Nanobody design against a probable 3-hydroxybutyryl-CoA dehydrogenase

The target is a probable 3-hydroxybutyryl-CoA dehydrogenase from Bacteroidota, possibly a single domain of it: MDFKNITIAGSGVLGYQIAFQTAFHGYHVTVYDINDDVLKKAAAKFDILAQAFEKDLHASKEQLASTFDRLSYSSDLAAAVANADLLIEAVPENPAIKIGFYQELAKVAPEKTIFATNSSTLLPSQFAQETGRPEKFLALHLPMKSGSTYSRNYGHRYR

The starting nanobody, numbered sequentially along its chain, is: QVQLQESGGGLVQPGGSLRLSCAASGFFFGIYAMGWFRQAPGKEREFVAASRRYSGNTNYADSVKGRFTISTDNAKNTVYLQMNSLNSGDTAVYYCAAAKIFRRASGADDLEFYWGQGTQVTVSS

Co-folded model of the target and the binder:
Amino acid sequence: MDFKNITIAGSGVLGYQIAFQTAFHGYHVTVYDINDDVLKKAAAKFDILAQAFEKDLHASKEQLASTFDRLSYSSDLAAAVANADLLIEAVPENPAIKIGFYQELAKVAPEKTIFATNSSTLLPSQFAQETGRPEKFLALHLPMKSGSTYSRNYGHRYR
Amino acid sequence: QVQLQESGGGLVQPGGSLRLSCAASGFFFGIYAMGWFRQAPGKEREFVAASRRYSGNTNYADSVKGRFTISTDNAKNTVYLQMNSLNSGDTAVYYCAAAKIFRRASGADDLEFYWGQGTQVTVSS
């Protein structure tokens, strides 16, 4: 797979960490959440993550500045996914919330977009039909440190 | 939060030079640009110079082009304003500014400005 434009849905604890790590590794990232206030709080946390990357991973200031240049935000779901190759879903671990999210996502996401959930407690099969594209829906288990890969999980052929 | 501290202001004769410094501290990795504004008594604050972080791109107000030079020391998170050929029109409080950018997927980006407390520059007549 050749992903360039990644959308992260949900900017809670895991969401903003996934977003920053994804942008650090050279992807163009859009962070989606319900309003701009929530997104600005996530943006503020990226400065803290950048300090950790500089200290712990020896990231250069130029690498970190480039990471910030690759981060964008939207509280409009259609705009957030308009160019997305991959959407990683990190909304709250609640089946009703996730089902509602996938139903709205299916209405606006481009046909090319692959959907992935970062759920650890809910099986992808619980939501596959709500996505409207069960063959482009998969589960990911992303490490929260350096060296992560999006193809590491069970592959691209989930039902 | 970004915090900015200016230094280097003072009294100078016409034709003289001064060098202003502004050190940034706090959460500054996301700073897009740093620069200088000035405010003379009874006038509105006006743009003087700005430098885009890491790119080397600079912009100057027409009134200072060729006389003022903005530069940076990224290791110290510090921006400088070298002011040469000063005249009475340059008398003002000089404010350091930093800008954070909030990029929207729509392209309608927001800039958030952070300001220092200012340093006085006085060119004696």
């Amino acid at each position: 797979m050749d992903f360039k434009n990644i959308t992260i849905a949900g900017s809670g604890v895991l969401g903003y960490q996934i977003a920053f790590q994804t942008a650090f590794h050279g992807y163009h990232v859009t962070v989606y959440d319900i309003n701009d206030d929530v997104l600005k709080k996530a943006a503020a946390k990226f400065d803290i993550l950048a300090q950790a990357f500089e200290k712990d991973l020896h990231a250069s200031k130029e690498q970190l500045a480039s990471t910030f240049d690759r981060l964008s935000y939207s509280s409009d779901l259609a705009a957030a996914v308009a160019n997305a190759d991959l959407l990683i879903e990190a909304v709250p671990e609640n089946p009703a919330i996730k089902i509602g999210f996938y139903q709205e996502l299916a209405k606006v996401a481009p046909e090319k977009t692959i959907f992935a959930t970062n759920s650890s407690t809910l099986l992808p099969s619980q939501f596959a039909q709500e996505t409207g594209r069960p063959e482009k829906f998969l589960a990911l288990h992303l490490p929260m440190k350096s060296g992560s890969t999006y193809s590491r999980n069970y592959g691209h052929r989930y039902r | 939060q970004v915090q900015l501290q200016e230094s280097g202001g003072g009294l100078v004769q016409p034709g003289g030079s001064l060098r202003l410094s502004c050190a940034a501290s706090g959460f500054f990795f996301g700073i897009y640009a740093m620069g200088w504004f000035r405010q003379a008594p009874g006038k509105e604050r006006e743009f003087v110079a700005a430098s885009r972080r890491y790119s080397g791109n600079t912009n100057y107000a027409d009134s200072v082009k060729g006389r003022f030079t903005i530069s940076t020391d990224n290791a110290k998170n510090t921006v400088y304003l070298q002011m040469n050929s000063l005249n009475s029109g340059d008398t003002a409080v000089y404010y350091c500014a930093a800008a954070k950018i909030f990029r929207r997927a729509s392209g309608a980006d927001d800039l958030e400005f952070y300001w220092g407390q200012g340093t006085q520059v006085t060119v004696s007549s």

Every structure and every effect on binding described here is a judgment drawn from computer predictions, not a measurement.

The first candidate, F102W in the binder's CDR3, is predicted to be harmless but no improvement, so the starting design remains the incumbent. Phe102 rests against the target's Leu39, Lys40, Ala43 and Tyr73, and the larger tryptophan finds the same partners. The binder's Asp110 loses its salt bridge to target Lys40, while binder Arg104 no longer sits near that like-charged lysine, changes that may offset each other.

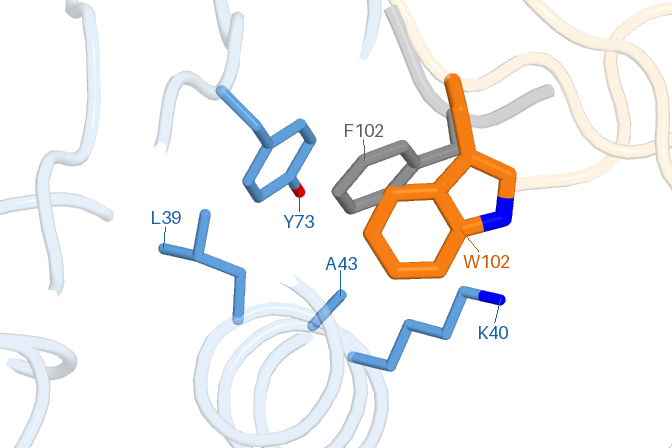
F102W beside target Leu39, Lys40, Ala43 and Tyr73, with the old side chain in gray, the new one in orange and the target's residues in blue. In every panel, a dashed line is a polar contact in that particular model; only those that persist from model to model count as bonds in the text.

I31V in CDR1 is computed to be favorable and becomes the incumbent. Neither isoleucine nor valine makes steady contact with the target, so the contacts do not explain the gain. Removing a methylene group might help the loop settle, but that is conjecture.

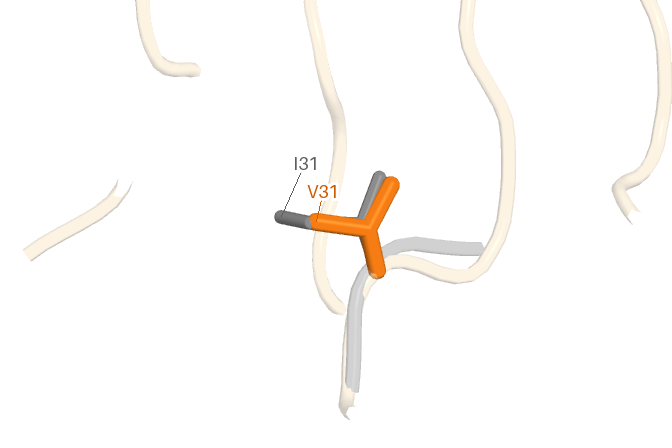
I31V, with no target residue close enough to be drawn.

F102W, now on the Val31 background, underperforms in silico. Here Phe102 touches the target's Leu39, Lys40 and Tyr73, and tryptophan adds Ala43. Target Lys40 again loses both its salt bridge with binder Asp110 and its proximity to binder Arg104. The extra surface brings no benefit, perhaps because the bigger ring disturbs its surroundings.

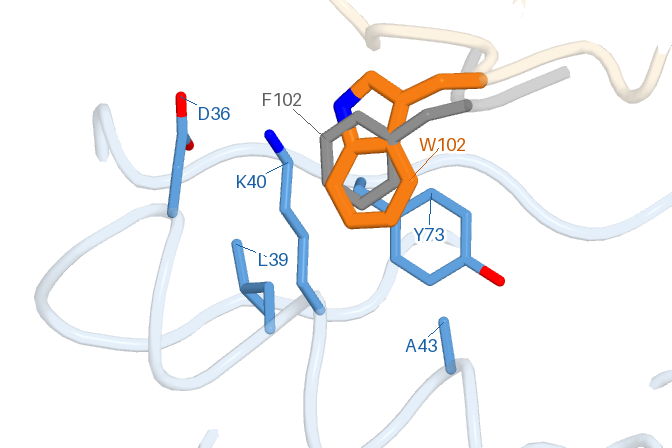
F102W with target Asp36, Leu39, Lys40, Ala43 and Tyr73.

With Y54F in CDR2, the candidate is expected to be a stronger binder, and it takes over as the incumbent. Tyr54 lies against the target's Lys61 and Ala65; phenylalanine keeps both and also reaches Glu62. The tyrosine hydroxyl has no hydrogen bond to the target, so dropping it plausibly lets the ring sit more snugly against the nonpolar parts of these helical residues.

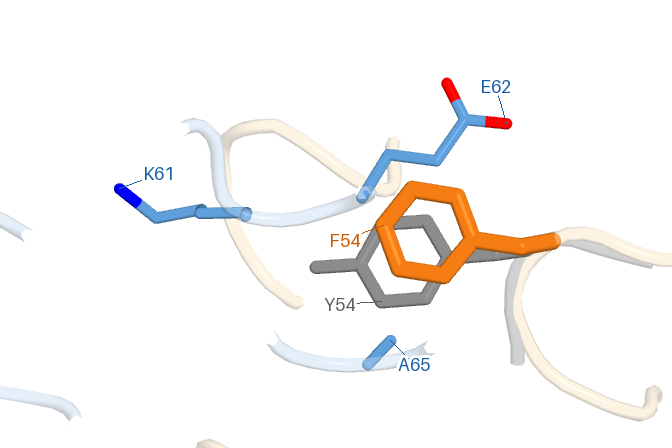
Y54F with target Lys61, Glu62 and Ala65.

R104L in CDR3 is predicted to be harmful. Arg104 forms a salt bridge with the target's Asp36, though it also lies close to the positive charge of target Lys40. Leucine gives up both and only grazes target Tyr73, and the binder's Phe28 loses touch with target Lys61. The salt bridge appears to be worth more than relief from the nearby repulsion.

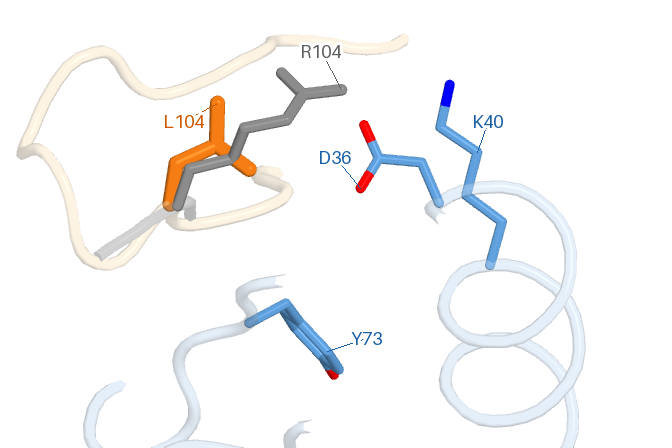
R104L with target Asp36, Lys40 and Tyr73.

Applied to the incumbent carrying Val31 and Phe54, F102W is computed to be unfavorable. This time phenylalanine contacts the target's Leu39, Lys40, Ala43 and Tyr73, and tryptophan misses Ala43. Binder Arg104 moves away from target Lys40, and in CDR1, Phe27 and Phe28 lose target Ile48 and Lys61, respectively. The Ala43 contact therefore does not track the outcome, and tryptophan offers no advantage on any of these backgrounds.

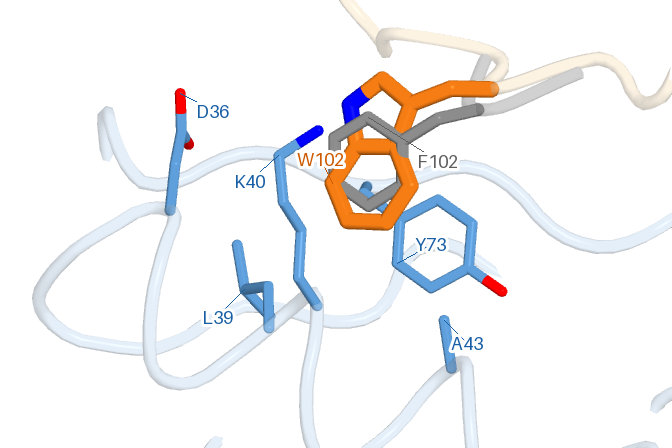
F102W on the Val31 and Phe54 background, with target Asp36, Leu39, Lys40, Ala43 and Tyr73.

The R53M candidate, mutated in CDR2, is expected to be a weaker binder. Neither arginine nor methionine holds a steady contact with the target. The losses appear in CDR1, where Phe27 leaves the target's Asp47 and Ile48 and Phe28 leaves Lys61. Arg53 may help position the neighboring loop, though its own contacts give no explanation.

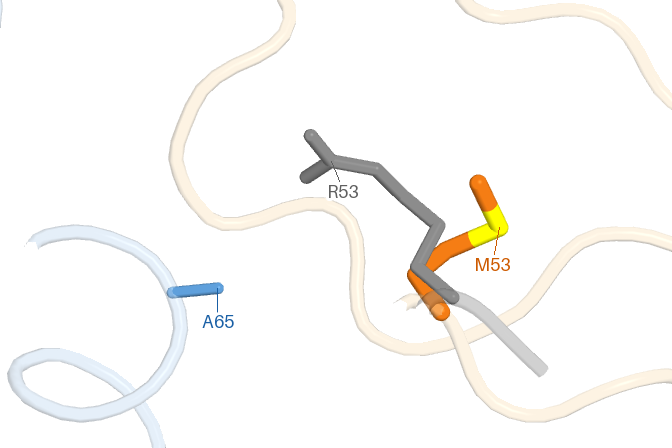
R53M with target Ala65.

K100R in CDR3 underperforms in silico. Lys100 forms a salt bridge with the target's Asp47, which arginine preserves while adding a hydrogen bond to the backbone of target Ala43. Target Lys61 also trades binder Phe28 for Phe29. The contacts alone do not account for the decline, although the broad guanidinium group may fit less easily than lysine's compact tip.

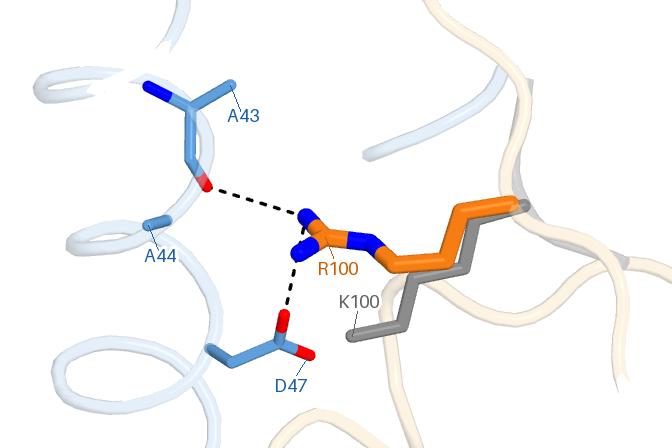
K100R with target Ala43, Ala44 and Asp47.

At the same position, K100Y is predicted to be harmful. Tyrosine still reaches the target's Asp47, but through a neutral hydrogen bond in place of the salt bridge. Taken with the arginine result, this suggests that the site prefers a side chain that is both positive and slender.

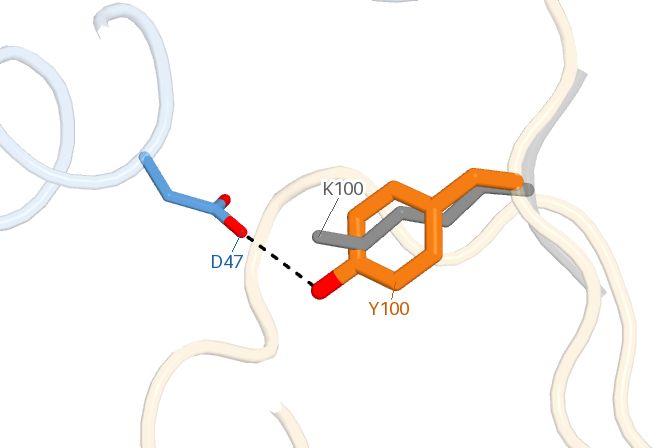
K100Y with target Asp47.

R53W is computed to be unfavorable. Like the binder's original arginine, tryptophan has no lasting contact with the target. CDR1 again bears the changes: Phe28 loses target Lys61, and Phe29 loses its backbone hydrogen bond to target Asp47. Since both hydrophobic replacements loosen that loop's hold, an indirect supporting role for Arg53 is a reasonable inference.

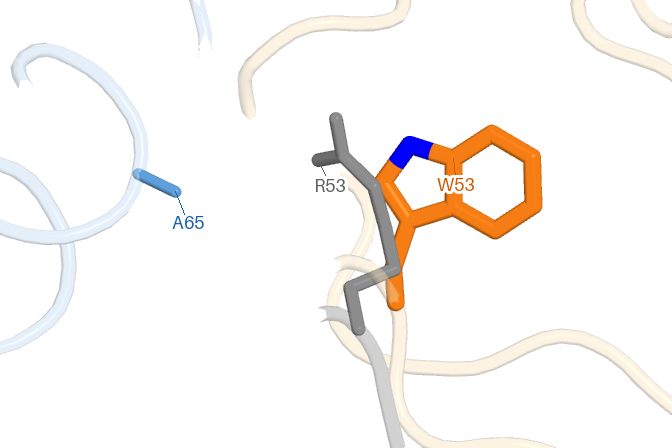
R53W with target Ala65.

With F29G in CDR1, the candidate is expected to be a much weaker binder. The Phe29 ring nestles among the target's Ala50, Gln51, Glu54, Leu64 and Phe68. Glycine keeps the backbone hydrogen bond to target Asp47 but leaves that pocket empty. The binder's Phe28, Phe54 and Arg103 also lose contact with target Lys61, Glu62 and Ser72, respectively, suggesting that the ring anchors much of the interface.

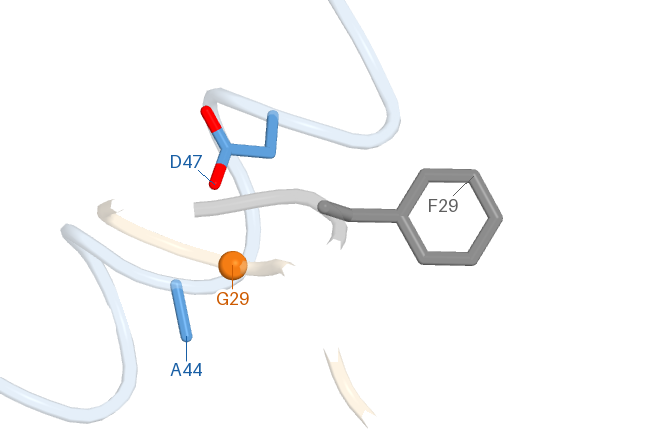
F29G with target Ala44 and Asp47, the old binder laid onto the new pose.

A105T in CDR3 is predicted to be harmless, with no clear gain, and is not carried forward. Ala105 makes a backbone-to-backbone hydrogen bond with Tyr73 in a target strand. Threonine retains it, touches target Thr30 and Ser74, and hydrogen bonds to Ser74. These additions may only repay the cost of stripping water from polar groups.

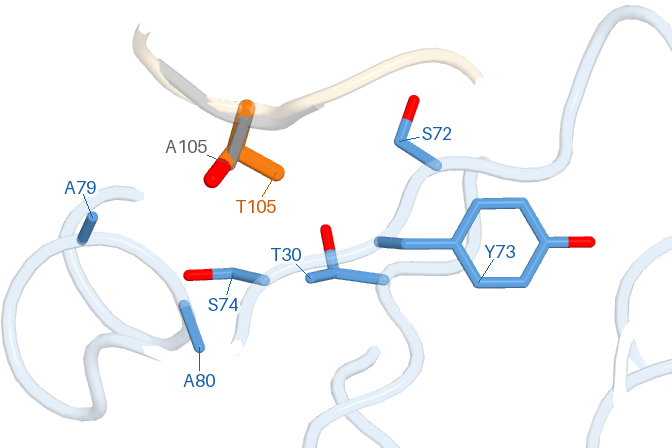
A105T with target Thr30, Ser72, Tyr73 and Ser74.

F27H in CDR1 outperforms the incumbent in silico and replaces it. Phe27 leans on the target's Asp47 and Ile48, whereas histidine touches only Asp47. A more polar ring may be a better neighbor for that carboxylate, but no new hydrogen bond or salt bridge appears, so the explanation is tentative.

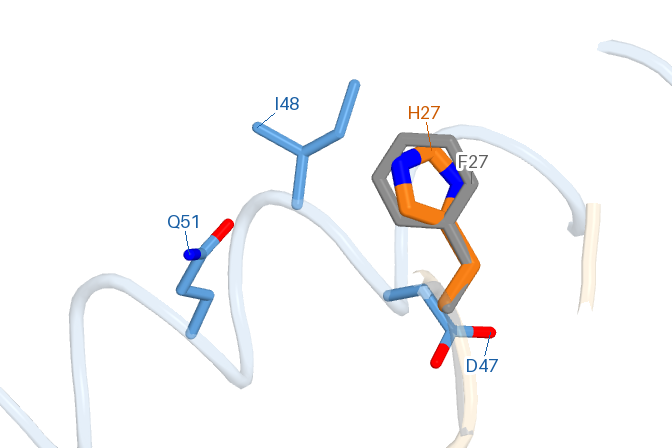
F27H with target Asp47, Ile48 and Gln51.

The mutation next door, F28M, is computed to be unfavorable. Phe28 offers a backbone hydrogen bond to the target's Asp47 and lays its ring against Lys61. Methionine keeps only a faint contact with Asp47, and the binder's framework residue Asn77 also loses target Lys61. A flat, rigid ring probably supports the lysine and steadies the loop better than a flexible chain does.

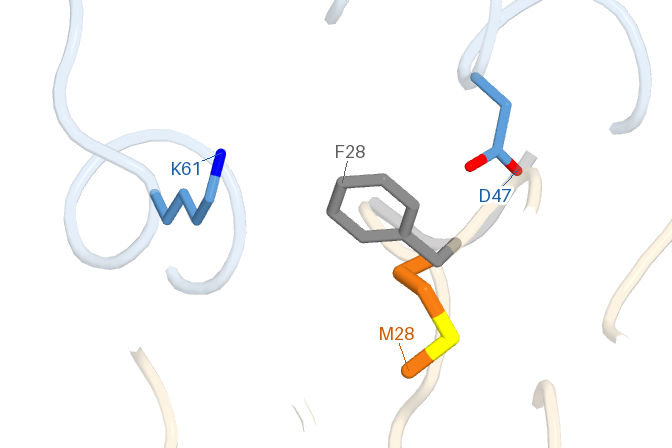
F28M with target Asp47 and Lys61.

F29V is predicted to be very harmful. Of the target residues around the binder's Phe29, valine still reaches Ala50 and Leu64 but not Gln51, Glu54 or Phe68, and the backbone hydrogen bond to Asp47 disappears. Binder Phe28 and Asn77 both lose target Lys61. Together with the glycine result, this implies that the pocket needs a large side chain and that hydrophobicity alone is not enough.

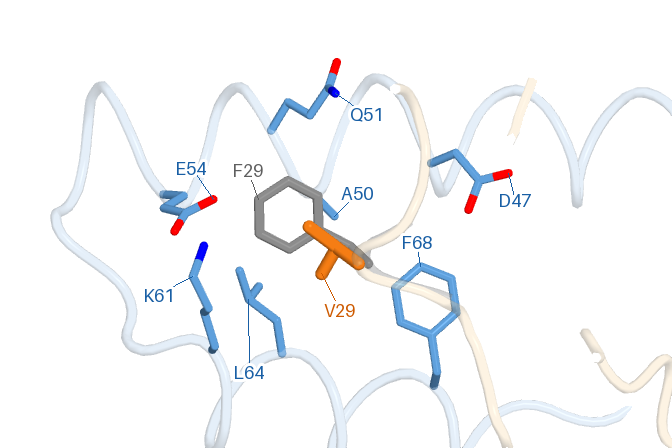
F29V with target Asp47, Ala50, Gln51, Glu54, Lys61, Leu64 and Phe68.

R103N in CDR3 underperforms in silico by a wide margin. Arg103 forms a salt bridge with the target's Asp69, hydrogen bonds to the backbone of Phe68, rests against Ser72 and pairs its own backbone with that of Tyr73. With asparagine, the binder cannot be placed reliably, so its contacts cannot be read. The short, neutral side chain presumably lacks the reach and charge to tie these sites together.

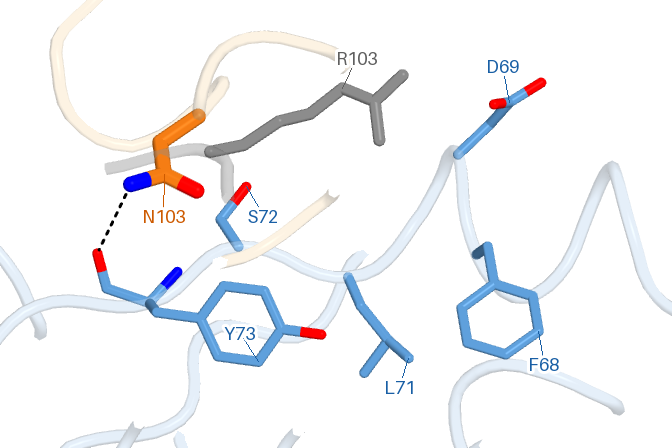
R103N with target Phe68, Asp69, Leu71, Ser72 and Tyr73.

The F102R candidate is expected to be a far weaker binder. In the incumbent, Phe102 sits against the target's Leu39, Lys40 and Tyr73, while the arginine variant yields no trustworthy bound arrangement. A likely reason is that it brings a positive charge to a largely nonpolar patch bordered by a lysine, where even the mismatch of an oversized aromatic ring costs much less.

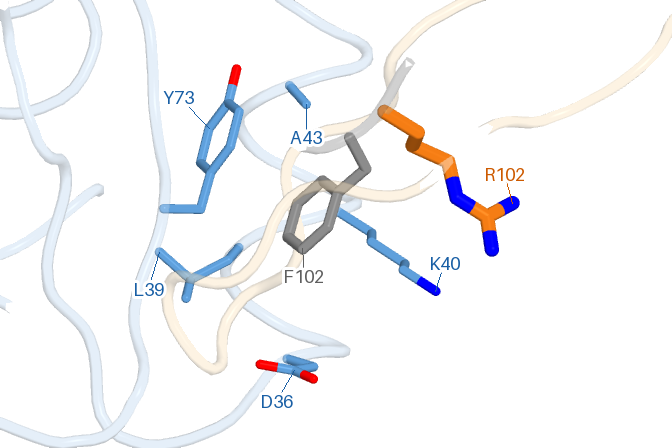
F102R laid onto the earlier design's pose, with target Asp36, Leu39, Lys40, Ala43 and Tyr73.

The best design overall carries I31V, Y54F and F27H. It is computed to be far more favorable than the start, and its interface is predicted with confidence. Its sequence is: QVQLQESGGGLVQPGGSLRLSCAASGHFFGVYAMGWFRQAPGKEREFVAASRRFSGNTNYADSVKGRFTISTDNAKNTVYLQMNSLNSGDTAVYYCAAAKIFRRASGADDLEFYWGQGTQVTVSS

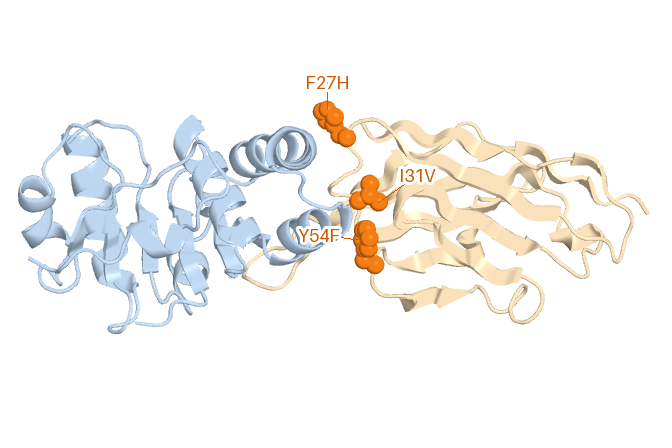
The whole final complex, with the target in pale blue, the binder in pale orange and the side chains changed by F27H, I31V and Y54F as orange spheres.

For this target, the predictions favor a binder built around Phe29, Phe102 and Arg103, the positions where replacements cause the largest computed losses. Position 29 needs a large ring to fill the pocket between the target's Ala50, Leu64 and Phe68. Position 102 suits phenylalanine against target Leu39, Lys40 and Tyr73. Position 103 calls for a long, positive side chain that reaches target Asp69 and the Phe68 backbone, while the main chain at binder positions 103 and 105 pairs with target Tyr73.

Around these anchors, the predictions favor positive charges facing the target's acidic residues, with binder Lys100 at Asp47 and binder Arg104 at Asp36. The final model also pairs binder Arg52 with target Asp69 and binder Asp110 with target Lys40, though neither binder residue is tested by mutation. Phenylalanines at binder positions 28 and 54 suit the surface around target Lys61, and the CDR1 backbone hydrogen bonds to target Asp47. The computed gains all come from modest changes outside the anchors: histidine at 27, valine at 31 and phenylalanine at 54.

The predictions argue against shrinking the binder's Phe29, shortening and neutralizing Arg103, putting arginine or tryptophan at 102, replacing Lys100 with something bulkier, or trading Arg104 for leucine. They also favor keeping Arg53, even though it makes no steady contact with the target. Added contacts are a poor guide on their own, since threonine at 105 gains some without benefit and arginine at 100 gains one while being computed to be unfavorable.